# Changing a nanobody against Spore-associated protein A

The target is Spore-associated protein A from Actinomycetes: MIDSAALTAGGTRRGRVYLLYNAGNGYNCVVTLKDTDVGRATTVSAYLEVQGKARSIDSGAFEYYAGPVRASAAGACVKWGGAVAGASYGSPFEHCG

The starting nanobody, numbered sequentially along its chain: QVQLVESGGGLVQPGGSLRLSCAASGFTFSGYLMAWFRQAPGKEREGVSWLFNFVGYITYVDSVKDRFTISRHNANNTVYLQMNMLKPEDTAIYYCAARYMGSYYERGGPFQYWGQGTQVTVSS

Predicted starting complex, target first:
Amino acid sequence: MIDSAALTAGGTRRGRVYLLYNAGNGYNCVVTLKDTDVGRATTVSAYLEVQGKARSIDSGAFEYYAGPVRASAAGACVKWGGAVAGASYGSPFEHCG
Amino acid sequence: QVQLVESGGGLVQPGGSLRLSCAASGFTFSGYLMAWFRQAPGKEREGVSWLFNFVGYITYVDSVKDRFTISRHNANNTVYLQMNMLKPEDTAIYYCAARYMGSYYERGGPFQYWGQGTQVTVSS
């Protein structure tokens, strides 16, 4: 299963964040893909939070993407999101097993 | 072992079109970031288009948006670059490149696999 959100600021798509689910082992994966300054190290982040656990975050100055951030979440809700170039998305807790 | 071979370059008039091909062998695309780069005489190599193959996400450098289209054909392990409305400033050797996207440790840095390049010349 794939869910995603555009990361838009000022009418310009700056990137896109994806939530991927691996049906074979039940864990979730978040990656944030850049659409601006691609190939230059600029701040980009991805996070995944399983309900009841600490948020896992990958954030830094990266050339192409942040993540993948992975966690097992079978039977639990997750929050997920990311940011690039002043645009961000953060989900509510959802995809509750 | 990954191998990349470009083809489809040539001489074309301004406003014309070319389609570049990058045939890949030795791996499946699904875990890879695929890209086209170009290098004009006397300039540094620059990225042109990127295909984040695991989800099909595509991005371009601003100077080629709406003129160039990257695509893939998974059955024959080939990535294409359709180049329309070509301009003299698009003259360069075009390279196909690939890098694996499987861990935090690999979020940046140089691409690991490169083709030999194909020349594109746009002149009247």

Nothing here is measured; all structures and outcomes are computed predictions.

## Phe52→Trp and Phe54→Leu

Is predicted binding worse or better with Phe52→Trp and Phe54→Leu? Much worse.

In the binder's CDR2 loop, Phe52 lies against target Leu33, Tyr64 and Tyr65, while Phe54 covers target Leu20, Val31 and Leu33. The mutant has no reliable placement. Tryptophan may crowd this greasy patch, or leucine may underfill it.

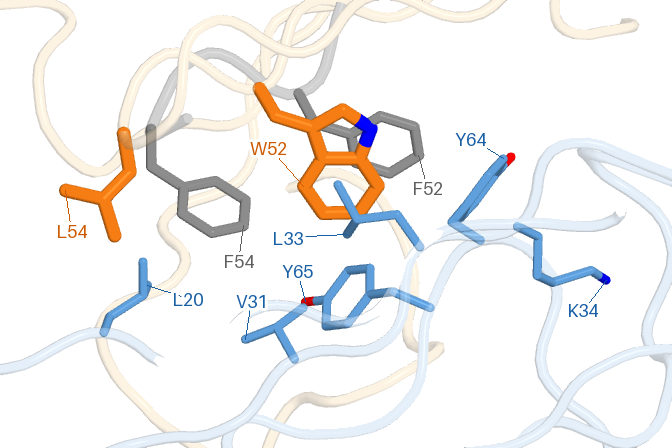
Phe52→Trp and Phe54→Leu near target Leu20, Val31, Leu33, Tyr64 and Tyr65, with old side chains gray, new ones orange and target residues blue. Each close-up shows one of several predicted models, with close polar atoms joined by dashes; the discussion ignores those that don't recur across predictions.

## Phe52→Leu, Ile58→Phe and Gly109→Asn

Should we expect Phe52→Leu, Ile58→Phe and Gly109→Asn to keep, gain or lose binding? A heavy loss is predicted.

No convincing complex forms. Binder Ile58 only grazes the target, so likelier causes are losing the ring at 52 or disturbing CDR3's Gly109, whose backbone hydrogen-bonds to target Glu63.

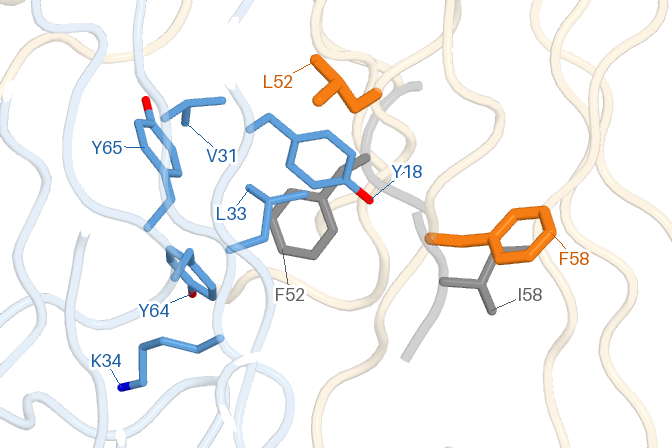
Phe52→Leu and Ile58→Phe with target Tyr18, Leu33, Tyr64 and Tyr65.

## Gly102→Ala and Tyr104→Trp

Would Gly102→Ala and Tyr104→Trp disrupt binding? Yes, it is predicted to weaken.

In CDR3, Trp104 rests on target Pro68, which the tyrosine only brushes. But Ala102 lacks the glycine's backbone hydrogen bond to target Arg70, perhaps because a methyl group restricts the loop's shape.

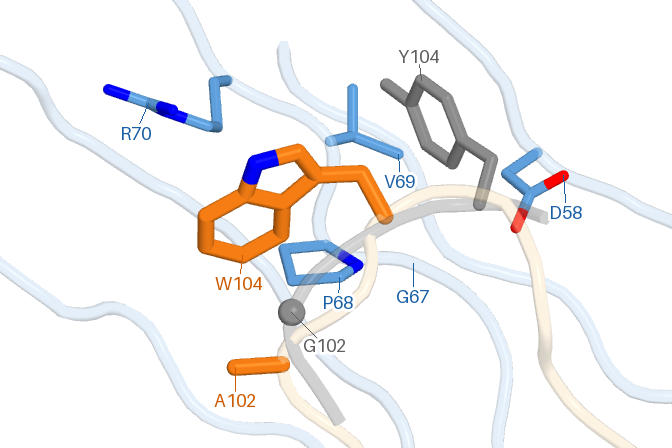
Gly102→Ala and Tyr104→Trp with target Gly67, Pro68 and Arg70.

## Leu33→Tyr, Tyr104→Ile and Phe111→Asn

Is the mutant with Leu33→Tyr, Tyr104→Ile and Phe111→Asn affinity-enhancing, affinity-reducing or neutral? Strongly affinity-reducing, by prediction.

The binder's Tyr33, in CDR1, still meets target Tyr64, and Ile104 reaches target Asp58. However, Asn111 gives up the phenylalanine's contact with Tyr64, binder Arg99 leaves that ring too, and Gly109 loses its bond to target Glu63. Uncovering Tyr64 plausibly explains the drop.

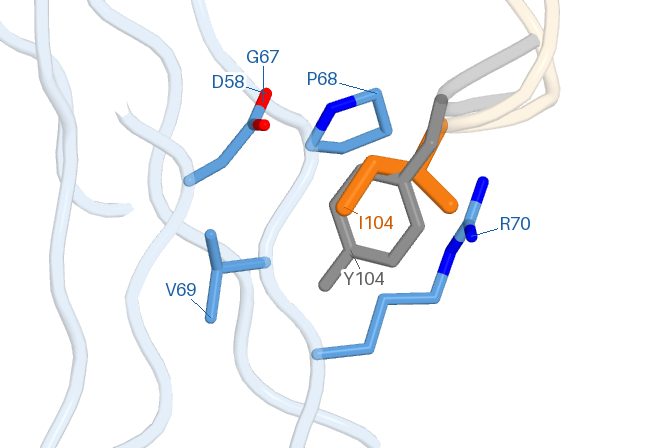
Tyr104→Ile with target Asp58, Pro68 and Arg70.

## Thr59→Met and Gly108→Tyr

Would Thr59→Met and Gly108→Tyr hurt how this binder sticks? Yes, they are predicted to hurt.

Methionine preserves CDR2's contact with target Asp35 and Val38, but cannot replace the threonine's hydrogen bond to Asp35. In CDR3, Tyr108 finds target Phe62 while neighbouring Gly109 loses its bond to target Glu63. The added bulk apparently fails to repay those losses.

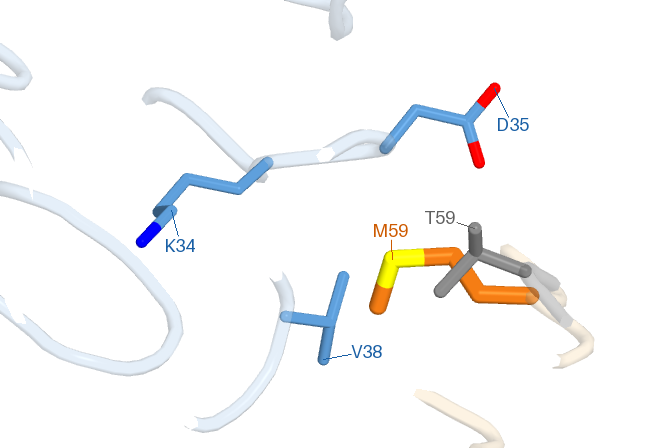
Thr59→Met with target Lys34, Asp35 and Val38.

## Tyr57→His and Glu106→Ala

Do Tyr57→His and Glu106→Ala make modelled binding worse or better? Better, so both carry forward in the best design so far.

CDR2's Tyr57 hydrogen-bonds to target Arg13 and spreads across Arg16, Tyr18, Leu33 and Asp35. The smaller histidine stays against Tyr18 and Leu33 and bonds instead to Tyr18 and Asp35, which suits a ring able to both donate and accept hydrogen bonds. Ala106 keeps its backbone bond to target Tyr65 while shedding a negative charge. Either change could contribute.

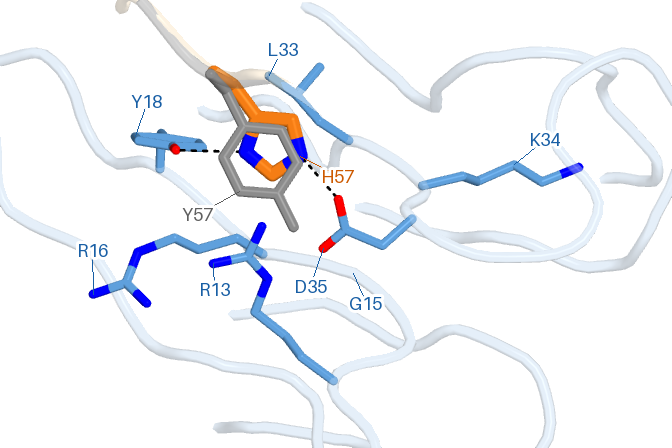
Tyr57→His with target Arg13, Arg16, Tyr18, Leu33 and Asp35.

## His57→Leu and Gly109→Leu

Are His57→Leu and Gly109→Leu likely to keep, gain or lose binding? They are predicted to lose a great deal.

The mutant finds no dependable position. Leucine cannot make histidine's hydrogen bonds to target Tyr18 and Asp35, and a side chain at 109 may not fit where glycine skims target Glu63 and Tyr64.

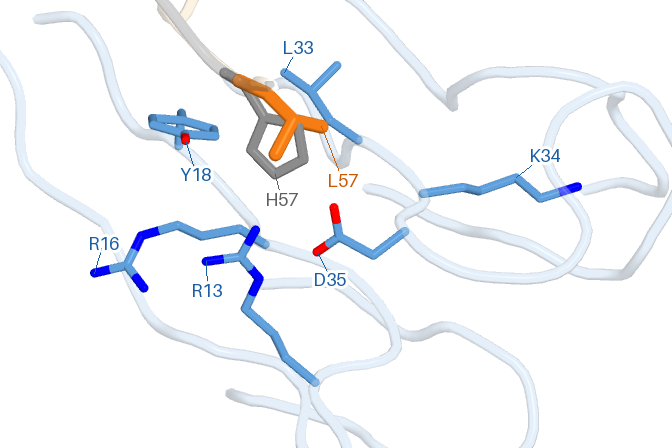
His57→Leu, laid onto the earlier design's pose, with target Tyr18, Leu33 and Asp35.

## His57→Trp, Ala106→Met and Arg107→Val

Would His57→Trp, Ala106→Met and Arg107→Val disrupt the interaction? Yes, severely, in the prediction.

The complex becomes uncertain. Tryptophan may be too broad for histidine's site, and valine can neither form Arg107's salt bridge with target Asp58 nor match its reach along target Phe62 and Tyr65. The effect of Met106, at a backbone contact, cannot be separated out.

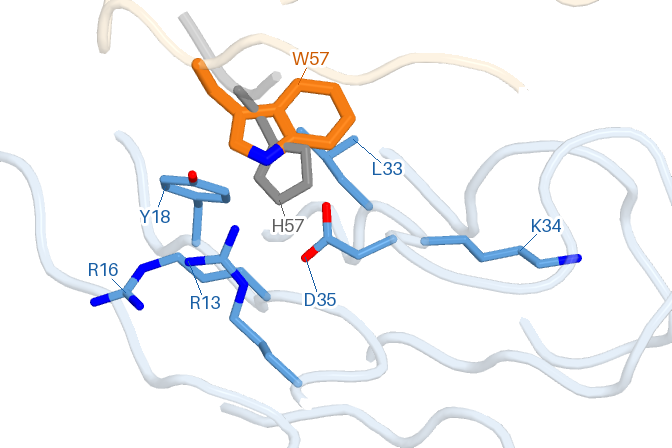
His57→Trp with target Arg16, Tyr18, Leu33 and Asp35.

## Thr59→Val and Phe111→Gln

How would you classify Thr59→Val with Phe111→Gln: enhancing, reducing or neutral? Predicted affinity is sharply reduced.

No trustworthy arrangement emerges. Valine has threonine's shape without the hydroxyl for bonding to target Asp35, and glutamine removes an aromatic partner of target Tyr64. Both changes echo earlier losses at these positions.

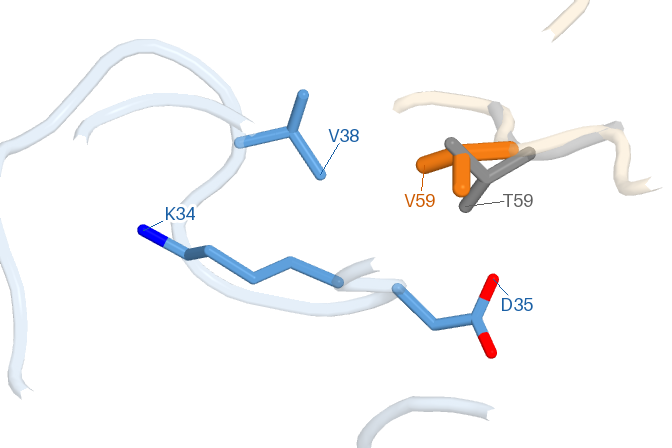
Thr59→Val, laid onto the earlier design's pose, with target Lys34, Asp35 and Val38.

## His57→Val, Met101→Val and Gly108→Glu

Would His57→Val, Met101→Val and Gly108→Glu hurt the binder's grip? Yes, they are expected to hurt badly.

The binder has no settled placement. Val57 cannot hydrogen-bond through its side chain, Val101 shortens a CDR3 residue lying against target Tyr65, and Glu108 would put negative charge near target Glu63. Any of these could be responsible.

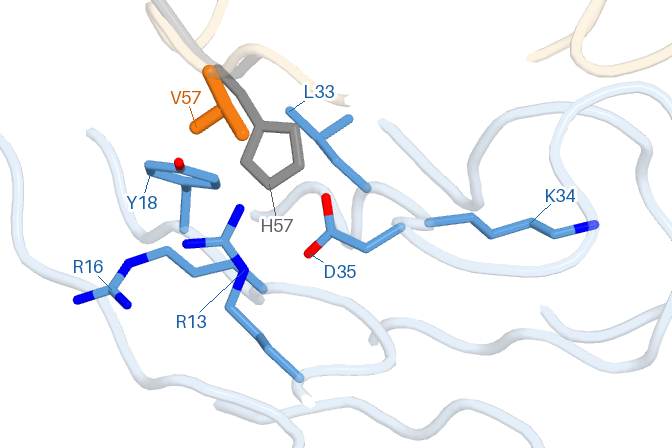
His57→Val, laid onto the earlier design's pose, with target Tyr18, Leu33 and Asp35.

## Phe52→Tyr, Tyr100→Lys and Gly108→Ile

Is computed binding worse or better with Phe52→Tyr, Tyr100→Lys and Gly108→Ile? Better, and this mutant becomes the best design so far.

Tyr52 keeps the ring against target Leu33 and Tyr64 and adds hydrogen bonds to the backbone of target Lys34 and Tyr64, as its new hydroxyl allows. Ile108 nestles against target Ala41 and Glu63, where glycine offers little, and binder Gly102 gains a backbone bond to target Tyr65. Lys100, like the tyrosine it replaces, only brushes Tyr65, so the gain probably comes from 52 and 108.

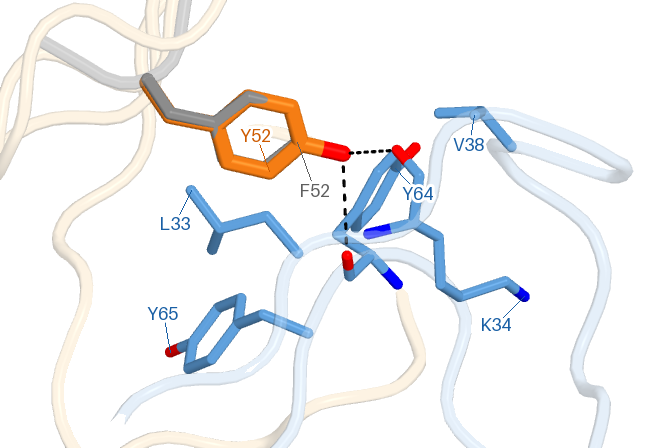
Phe52→Tyr with target Leu33, Lys34, Tyr64 and Tyr65.

## Leu33→Ile, Asn53→Val and Ile58→Lys

Will Leu33→Ile, Asn53→Val and Ile58→Lys keep, gain or lose binding? They are predicted to keep it about level, and are not carried forward.

The binder's Ile33 touches target Tyr65 as well as Tyr64, while Ile108 slips off target Ala41. Binder positions 53 and 58 have little or no contact before or after, which may explain their tolerance.

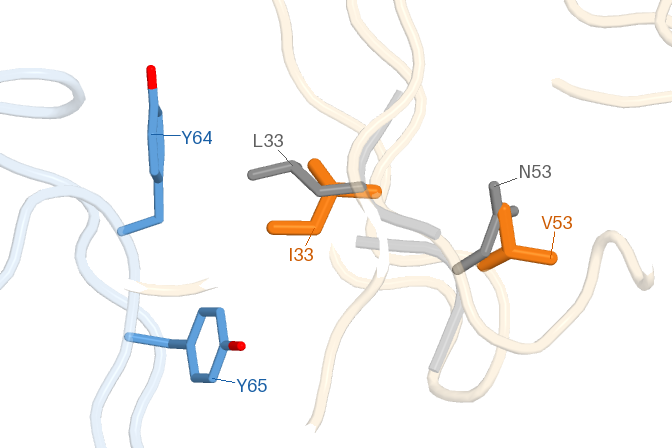
Leu33→Ile and Asn53→Val with target Tyr64 and Tyr65.

## Leu33→Ile and Arg99→Lys

Would Leu33→Ile with Arg99→Lys disrupt binding? No, predicted binding looks undisturbed, and the best design so far stands.

Lys99 stays against target Tyr64 but lacks the arginine's salt bridge to target Glu63. Binder Trp50 leaves Tyr64, and Ile108 leaves target Ala41. New contacts may compensate: binder Ile33 and Ser103 reach target Tyr65, Tyr104 meets target Asp58, and the backbone of binder Ile58 bonds to target Arg13.

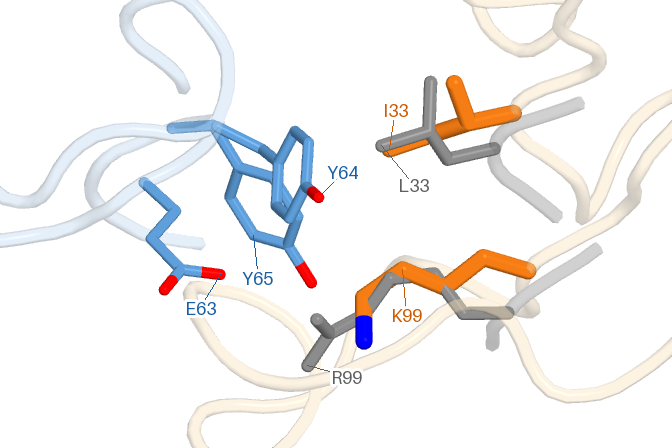
Leu33→Ile and Arg99→Lys with target Glu63, Tyr64 and Tyr65.

## His57→Phe and Met101→Val

Does His57→Phe with Met101→Val enhance affinity, reduce it or leave it alone? The prediction is a steep reduction.

No credible complex appears. Phenylalanine keeps a ring at 57 but cannot hydrogen-bond to target Tyr18 or Asp35, suggesting that aromatic shape alone is insufficient. Val101 may also cover target Tyr65 poorly, so the cause remains shared or uncertain.

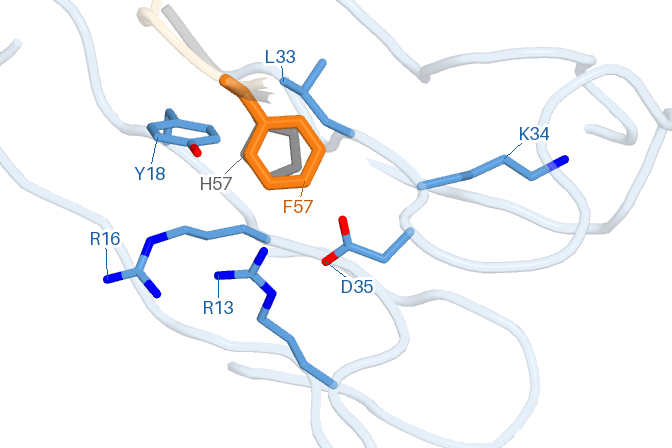
His57→Phe with target Arg16, Tyr18, Leu33 and Asp35.

## Met101→Ile and Gly109→Glu

Would Met101→Ile and Gly109→Glu hurt how the nanobody holds on? Yes, a weaker hold is predicted.

Ile101 still touches target Tyr65, but Glu109 loses the glycine's backbone bond to target Glu63, possibly through repulsion or loop strain. Binder Arg107 and Gly102 also lose backbone bonds, to Glu63 and Tyr65 respectively, and Tyr52 no longer rests against target Tyr64.

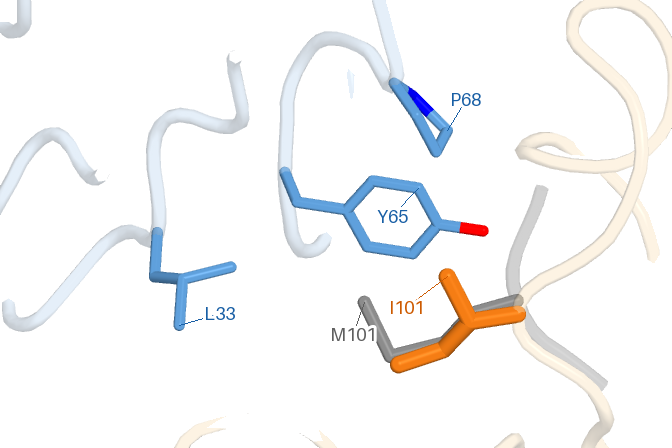
Met101→Ile with target Leu33, Tyr65 and Pro68.

## Val55→Gly and His57→Leu

Is binding expected to be worse or better with Val55→Gly and His57→Leu? Far worse.

Glycine abandons the valine's contact with target Tyr18 and Leu20. Leu57 still touches target Tyr18 and Leu33, but without hydrogen bonds. CDR2 appears to shift: Tyr52 and Phe54 gain contact with target Tyr65, while Tyr52 loses its bond to target Tyr64, Phe54 leaves Leu20, and Thr59 loses its bond to target Asp35.

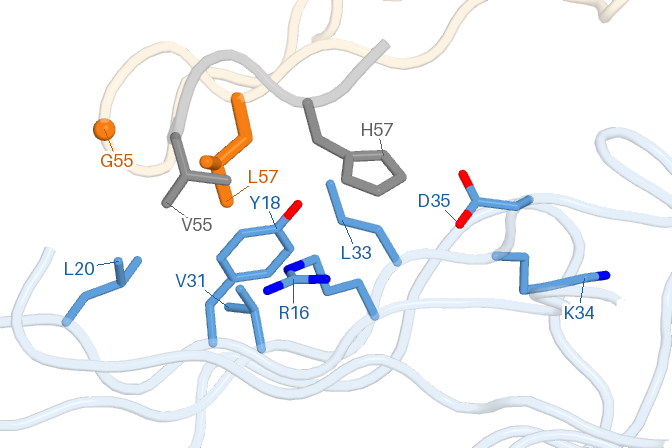
Val55→Gly and His57→Leu with target Tyr18, Leu20, Leu33 and Asp35.

## Arg99→Lys and Ser103→Asn

Is the mutant with Arg99→Lys and Ser103→Asn likely to keep, gain or lose binding? It is predicted to keep it, without displacing the best design so far.

Lys99 again forgoes the salt bridge to target Glu63, and binder Trp50 and Ile108 again shed contacts. Asn103 makes a backbone bond to target Tyr65, Gly102 bonds to target Arg70, and Tyr104 meets target Asp58 and Gly67. The exchanges seem to balance.

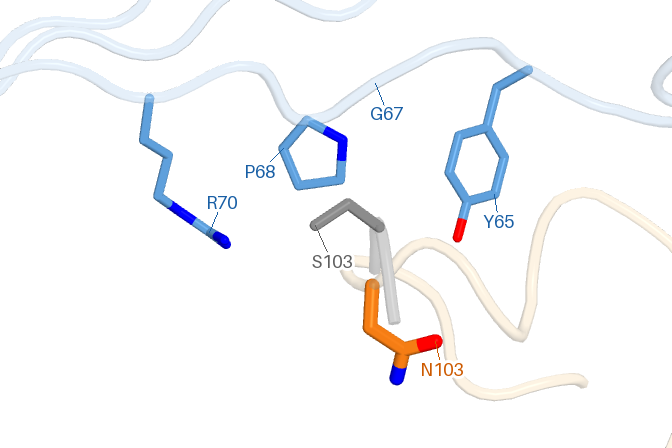
Ser103→Asn with target Tyr65, Gly67, Pro68 and Arg70.

## Thr59→Tyr, Gly102→Tyr and Ile108→Leu

Would Thr59→Tyr, Gly102→Tyr and Ile108→Leu disrupt binding? Yes, the prediction is that it suffers.

Tyr59 touches target Asp35 and Val38 but lacks the threonine's hydrogen bonds to Asp35 and the Lys34 backbone. Tyr102 leans on target Arg70, and the backbone bond to target Tyr65 passes to Met101. Leu108 moves from target Ala41 and Glu63 to Phe62, while Arg107 loses its backbone bond to Glu63. Once more, bulk seems a poor substitute for well-placed hydrogen bonds.

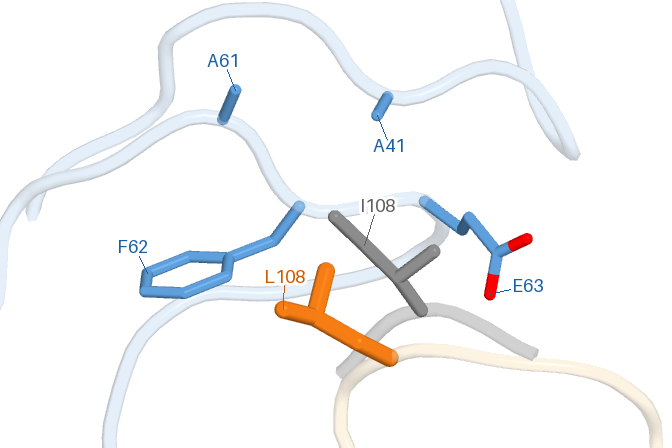
Ile108→Leu with target Ala41, Phe62 and Glu63.

## What the target wants from a binder

The best design overall carries Phe52→Tyr, Tyr57→His, Tyr100→Lys, Glu106→Ala and Gly108→Ile. It has a confidently modelled interface and is predicted to bind far better than the start.

Its sequence: QVQLVESGGGLVQPGGSLRLSCAASGFTFSGYLMAWFRQAPGKEREGVSWLYNFVGHITYVDSVKDRFTISRHNANNTVYLQMNMLKPEDTAIYYCAARKMGSYYARIGPFQYWGQGTQVTVSS

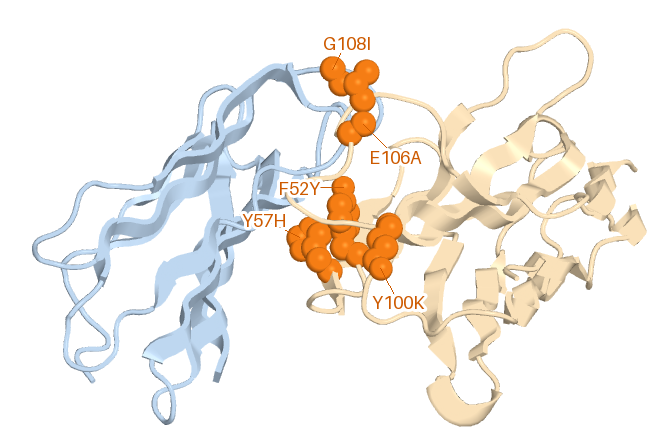
The final complex, with the target pale blue, the binder pale orange and side chains that differ from the start as orange spheres.

The predictions favor a CDR2 that combines hydrophobic cover with well-placed polar groups. Phe54 and Val55 cover the target's strands around Tyr18, Leu20 and Val31. Tyrosine at 52 supplies both a ring and bonds to the target backbone, while histidine at 57 and threonine at 59 engage target Asp35.

They also favor surrounding target Tyr64 with binder Trp50, Tyr52, Phe111, leucine or isoleucine at 33, and arginine or lysine at 99. In CDR3, Met101 lies against target Tyr65, Arg107 pairs with target Asp58, Ile108 fits against target Ala41 and Glu63, and glycines at 102 and 109 make backbone bonds.

They disfavor purely hydrophobic or oversized residues at 57, replacing Thr59, polar residues at 111, and side chains at 102 or 109. Because every mutant combines changes, these preferences are inferences from recurring patterns.